The target is a response regulator receiver domain-containing protein from Flavobacterium.

Target sequence: MKKHIFIIDDDPISIIILKKNLELIAISEEIVTFSNGKDAFNHLEKEYLKNEQYVIFLDINMPEMNGWEFLNKVEHLITSQNTSIYLLTSSINKADMEKAKQFLLIEKYLSKPICKEVLIEIKEKNKL

Starting antibody Fv, with heavy (HC) and light (LC) chains each numbered sequentially: VH: EVQLVESGGGLVKPGGSLKLSCAASGFTDGIYIESWVRQTPEKRLEWVAMINADEDFRYYPDSVKGRFTISRDNAKNTLYLQMSSLRSEDTAMYYCARTEYPEPSQYWGQGTLVTVSA VL: DIQMTQSPASQSASLGESVTITCLASQTVENELAWYQQKPGKSPQLLIYAIDNLMDGVPSRFSGSGSGTKFSFKISSLQAEDFVSYYCQQSYKLPYTFGGGTKLEIK

All structures and binding effects described here come from computation, not measurement.

## Candidate 1: HC M50Y + LC Y96R

HC M50 in CDR-H2 grazes the target's helical I13, and LC Y96 in CDR-L3 rests against the same residue. Put simply, the two replacements are predicted to make the binder stick far less tightly. No reliable binding pose emerges. Extra bulk and a charge beside a hydrophobic side chain may both be unfavorable, but their effects cannot be separated.

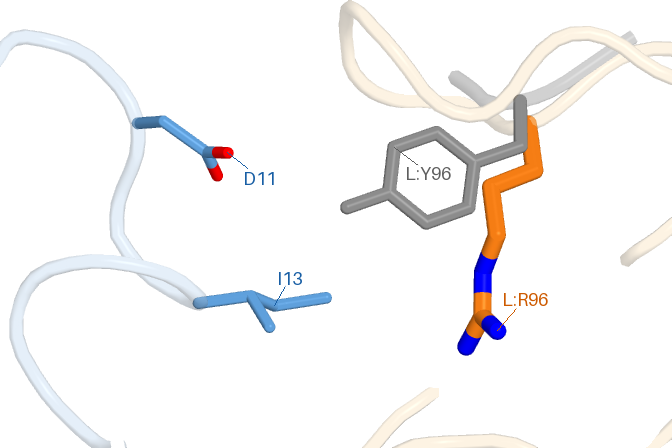
LC Y96R near target D11 and I13, overlaid on the earlier pose, with the old side chain gray, the new one orange and target residues blue. Only one of the repeated predictions is pictured each time, with dashes for its possible hydrogen bonds; a bond that most other predictions lack is treated as absent in the text.

## Candidate 2: HC I31F + HC P102W

HC I31 in CDR-H1 lies against target I17, K20, N21 and L24 along a helix, while HC P102 in CDR-H3 meets target loop residue P113. In the model, the pair makes binding much worse. The binder has no dependable placement, possibly because one or both aromatic rings are too large for the space available.

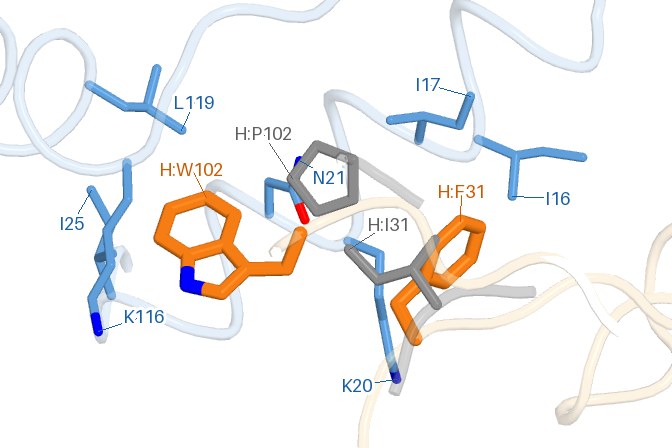
HC I31F + HC P102W, with target residues including I17, K20, N21 and K116.

## Candidate 3: HC N52F

HC N52 in CDR-H2 touches the target helix at I16. The N52F variant is predicted to bind less tightly than the current lead, still the starting design. The phenylalanine keeps the I16 contact and also reaches target K20, so the contacts alone do not explain the decline. A small polar residue may suit this loop better.

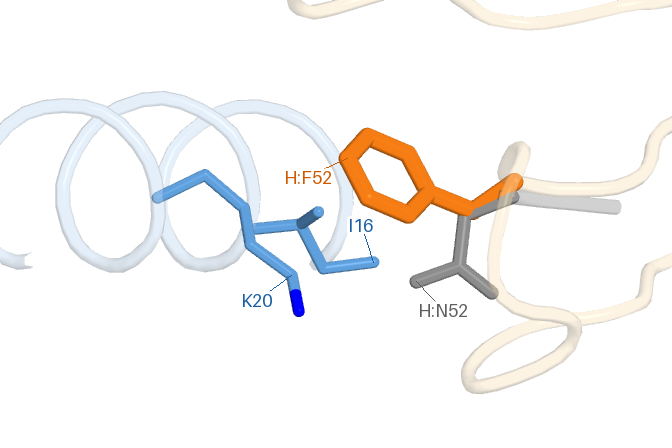
HC N52F beside target I16 and K20.

## Candidate 4: HC D54G

HC D54 in CDR-H2 forms a salt bridge with target K20. With D54G, engagement with the target likely fades sharply. The model finds no convincing pose. Glycine removes the lysine's charge partner and can loosen the loop, which suggests that the aspartate helps anchor the binder.

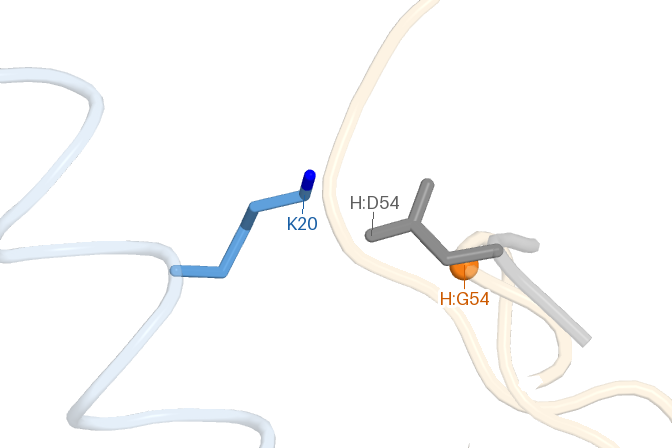
HC D54G near target K20, overlaid on the earlier pose.

## Candidate 5: HC I31Y

This candidate changes only HC I31, which contacts target I17, K20, N21 and L24. The variant shows much poorer predicted binding. Its position on the target is uncertain. As with the phenylalanine in candidate 2, a broad, flat ring probably fits this helical surface less well than compact, branched isoleucine.

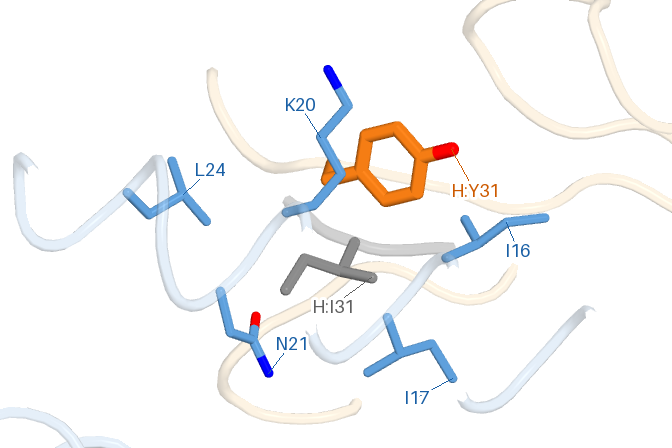
HC I31Y with target I16, I17, K20, N21 and L24.

## Candidate 6: HC I31T + HC Y101N

HC I31 and the CDR-H3 residue HC Y101 both lean on target I17. If both replacements are made, computed binding drops steeply. No trustworthy pose results. Smaller, polar side chains likely leave I17 without its hydrophobic cover, although neither replacement can be blamed individually.

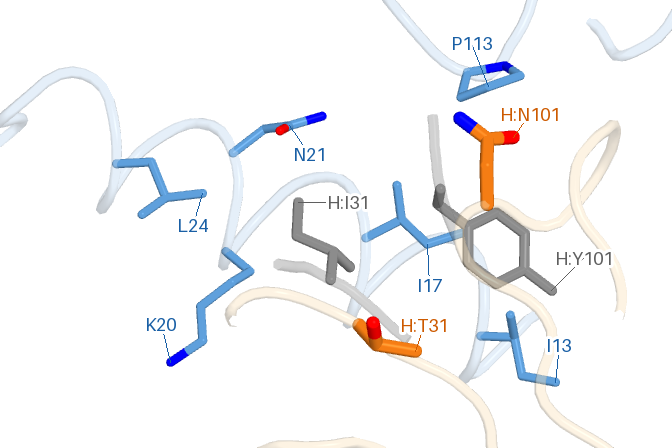
HC I31T + HC Y101N around target I17, K20, L24 and P113, overlaid on the earlier pose.

## Candidate 7: LC Y92R

LC Y92 in CDR-L3 makes only glancing contact with target loop residues N61 and S90. Put simply, Y92R is predicted to make the binder stick more tightly. The arginine forms a salt bridge with target D10 and a hydrogen bond to the backbone of N61. Its long, positive side chain appears well matched to these acidic loops, even though LC E32 now sits near the like-charged target D11. This candidate becomes the current lead.

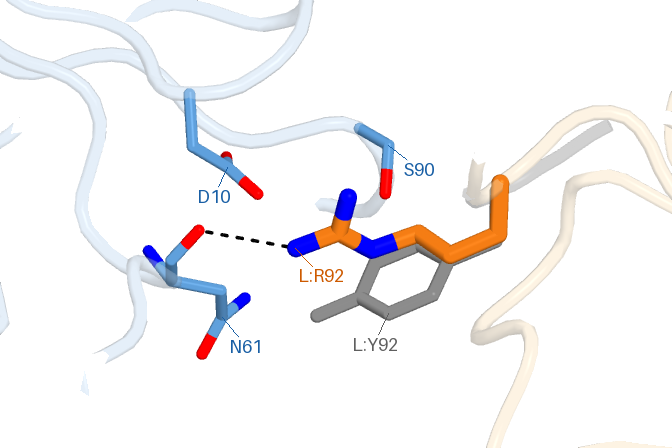
LC Y92R with target D10, N61 and S90.

## Candidate 8: HC I31E + HC I33T

Both isoleucines belong to CDR-H1, with HC I31 covering the target helix from I17 to L24 and HC I33 touching I13 and I16. The pair is expected to make binding far worse than in the current lead. The model cannot place the binder with confidence. Charged and polar groups are probably poor partners for this largely hydrophobic surface, though their individual effects are unresolved.

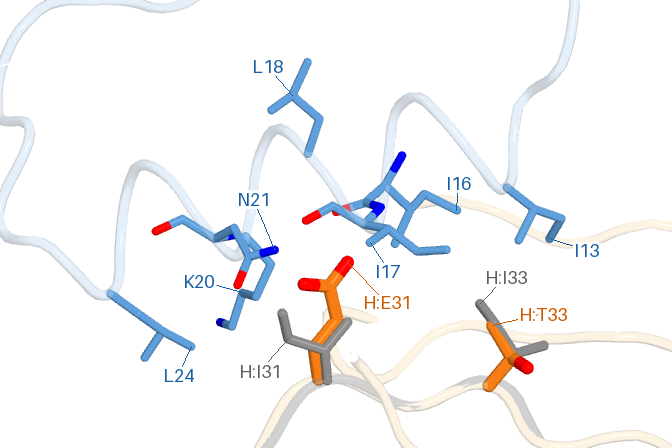
HC I31E + HC I33T along target I13, I16, I17, K20 and L24, overlaid on the earlier pose.

## Candidate 9: LC R92K

LC R92 pairs with target D10 and hydrogen-bonds to the N61 backbone. The R92K variant is predicted to bind less tightly than the current lead. Lysine loses both interactions and merely brushes N61, while LC E32 is no longer close to target D11. Positive charge alone seems insufficient, since arginine's longer reach and branched hydrogen-bonding tip probably allow it to engage both partners.

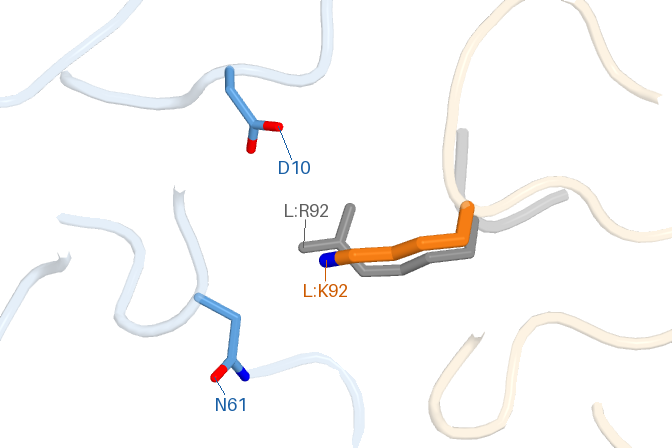
LC R92K with target D10 and N61.

## Candidate 10: HC I33E

HC I33 sits against target I13 and I16. With I33E, engagement with the target likely remains about steady. The pose is different, however, and the glutamate touches target L24, farther along the helix. The result therefore does not show that the original site tolerates a charge, and the current lead is retained.

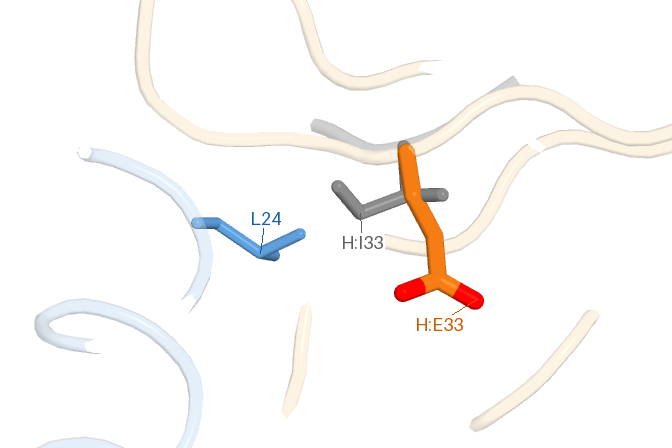
HC I33E near target L24, with the earlier binder overlaid on the new pose.

## Candidate 11: HC Y101F + LC E30Y

HC Y101 contacts target I17, while LC E30 in CDR-L1 lies against target N61 and hydrogen-bonds to N61 and S90. The variant shows poorer modelled binding. HC F101 still meets I17 and LC Y30 still touches N61, but the hydrogen bonds disappear, and HC I33 loses target I16. The missing polar bonds are a plausible cause, although a contribution from Y101F cannot be excluded.

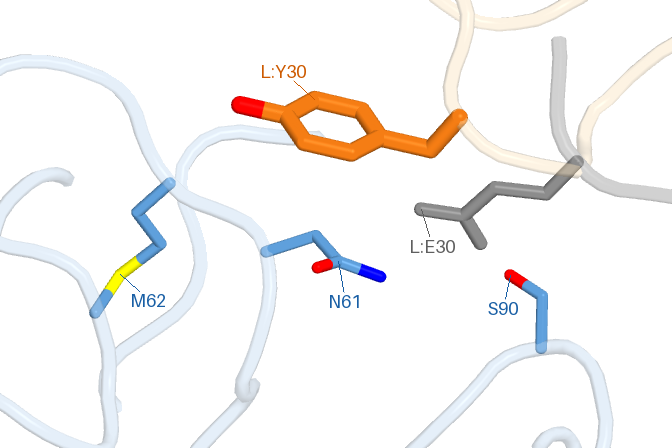
LC E30Y with target N61, M62 and S90.

## Candidate 12: LC E32R + LC R92Y

LC E32 in CDR-L1 lies near the like-charged target D11, and LC R92 engages target D10 and the N61 backbone. If both replacements are made, predicted binding goes down. LC R32 only skims target S90, and LC Y92 only skims N61. LC K93 takes over the salt bridge to D10, while HC Y101 gains target P113 and HC I33 loses I16. These rearrangements apparently fail to compensate for losing R92, consistent with candidates 7 and 9.

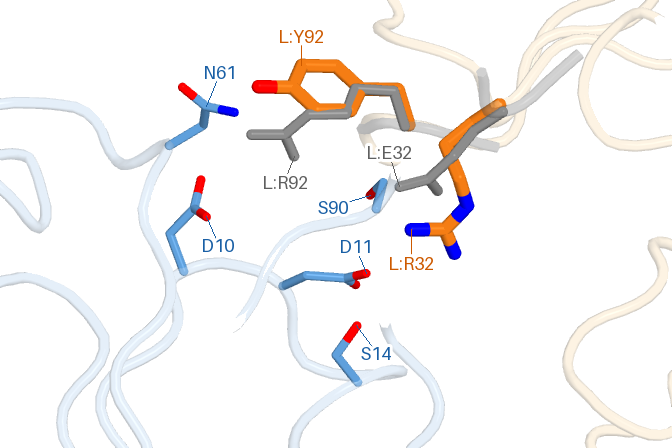
LC E32R + LC R92Y with target D10, D11, N61 and S90.

## Candidate 13: HC A53Q

HC A53 in CDR-H2 has no persistent contact with the target. Put simply, A53Q is expected to make the binder stick more tightly. The glutamine lies along target K20, the partner of neighboring HC D54, although LC L94 loses contact with target P12. A longer, neutral side chain likely adds useful surface against the lysine while leaving room for its salt bridge. The replacement joins LC Y92R in the current lead.

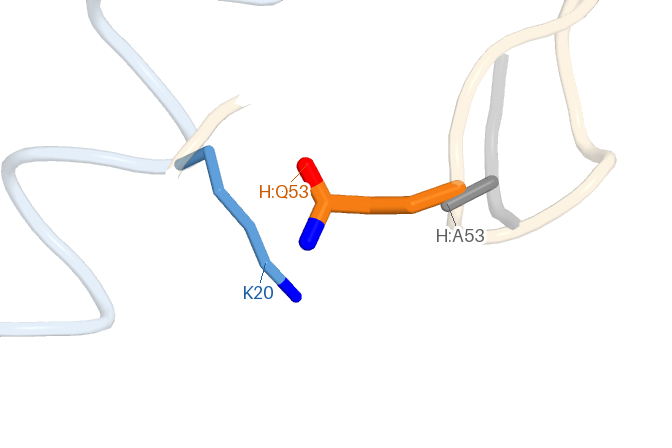
HC A53Q beside target K20.

## Candidate 14: HC P104I + LC E32Y

HC P104 in CDR-H3 makes no lasting target contact, and in the current lead LC E32 only lightly touches target S90. Together, the replacements improve predicted binding. LC Y32 settles against S90 and hydrogen-bonds to K112 on a target strand, while LC N31 loses target S91. Tyrosine offers a ring and a hydroxyl without placing negative charge near target D11. HC I104 also stays clear of the target but could affect loop shape, so the gain cannot be assigned to tyrosine alone. Both replacements are carried forward.

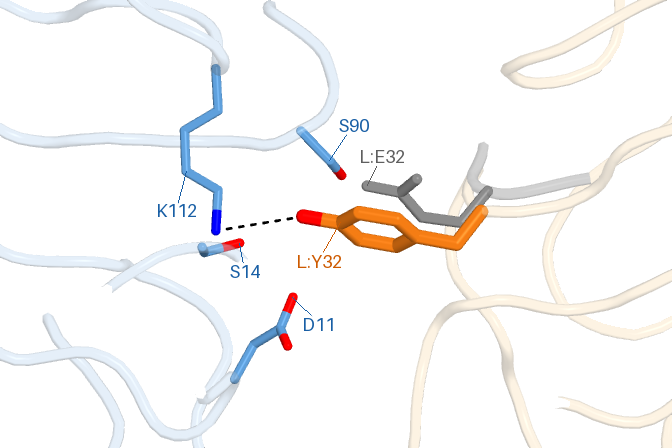
LC E32Y with target D11, S14, S90 and K112.

## Candidate 15: HC Y101S + LC Y32R

HC Y101 covers target I17, and LC Y32 contacts target S90 and K112. The variant is predicted to bind far less tightly than the current lead. The pose shifts, and HC S101 touches target P113 instead of I17. LC R32 forms salt bridges with target D11 and D59 but lies close to the positive K112. HC Q53 also loses target K20, and LC E30 loses its hydrogen bond to S90. Reduced hydrophobic contact and charge repulsion may together outweigh the new salt bridges.

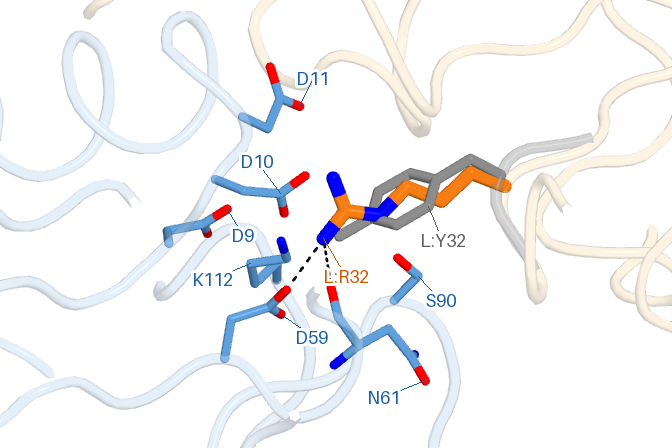
LC Y32R among target D11, D59, S90 and K112, with the earlier binder overlaid on the new pose.

## The resulting design and what the target favors

The best design overall is candidate 14, which carries HC A53Q + HC P104I + LC E32Y + LC Y92R. Its modelled interface is confident, and its predicted binding is far better than that of the starting design.

Final sequence: VH: EVQLVESGGGLVKPGGSLKLSCAASGFTDGIYIESWVRQTPEKRLEWVAMINQDEDFRYYPDSVKGRFTISRDNAKNTLYLQMSSLRSEDTAMYYCARTEYPEISQYWGQGTLVTVSA VL: DIQMTQSPASQSASLGESVTITCLASQTVENYLAWYQQKPGKSPQLLIYAIDNLMDGVPSRFSGSGSGTKFSFKISSLQAEDFVSYYCQQSRKLPYTFGGGTKLEIK

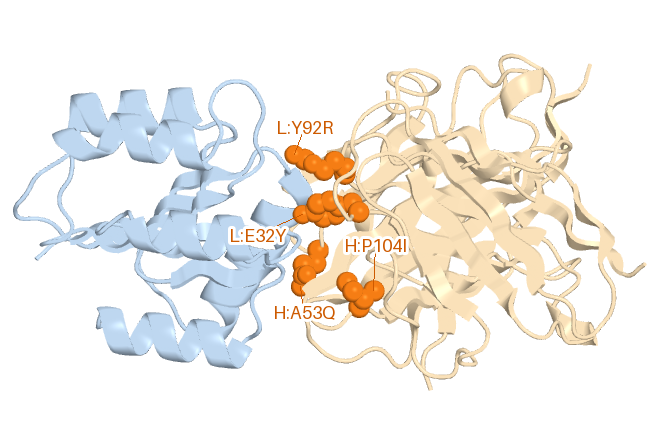
The final complex, with the target pale blue, the binder pale orange and side chains that differ from the start shown as orange spheres.

On the target helix, the predictions favor hydrophobic contact from the heavy chain: isoleucine at HC 31 against I17 and L24, and an aromatic residue at HC 101 against I17. HC I33 and HC F57 cover target I13, and HC P102 meets target P113, though these positions are less directly tested. Around target K20, the preferred CDR-H2 combination is a small polar N52, a longer neutral Q53 and an acidic D54.

At the target's loops, the predictions favor well-placed polar groups from the light chain. Arginine at LC 92 engages D10 and the N61 backbone, where lysine and tyrosine do less well. LC E30 and LC N31 hydrogen-bond to S90, and tyrosine at LC 32, introduced together with HC I104, spans S90 and K112.

The predictions argue against replacing HC I31, removing HC D54 or putting a bulky ring at HC 52. With less certainty, because these replacements occur only in pairs, they also disfavor small polar residues at HC 101, tyrosine at LC 30, arginine at LC 32, and HC M50Y + LC Y96R. Added contacts or salt bridges do not ensure better predicted binding, particularly when existing ones are lost.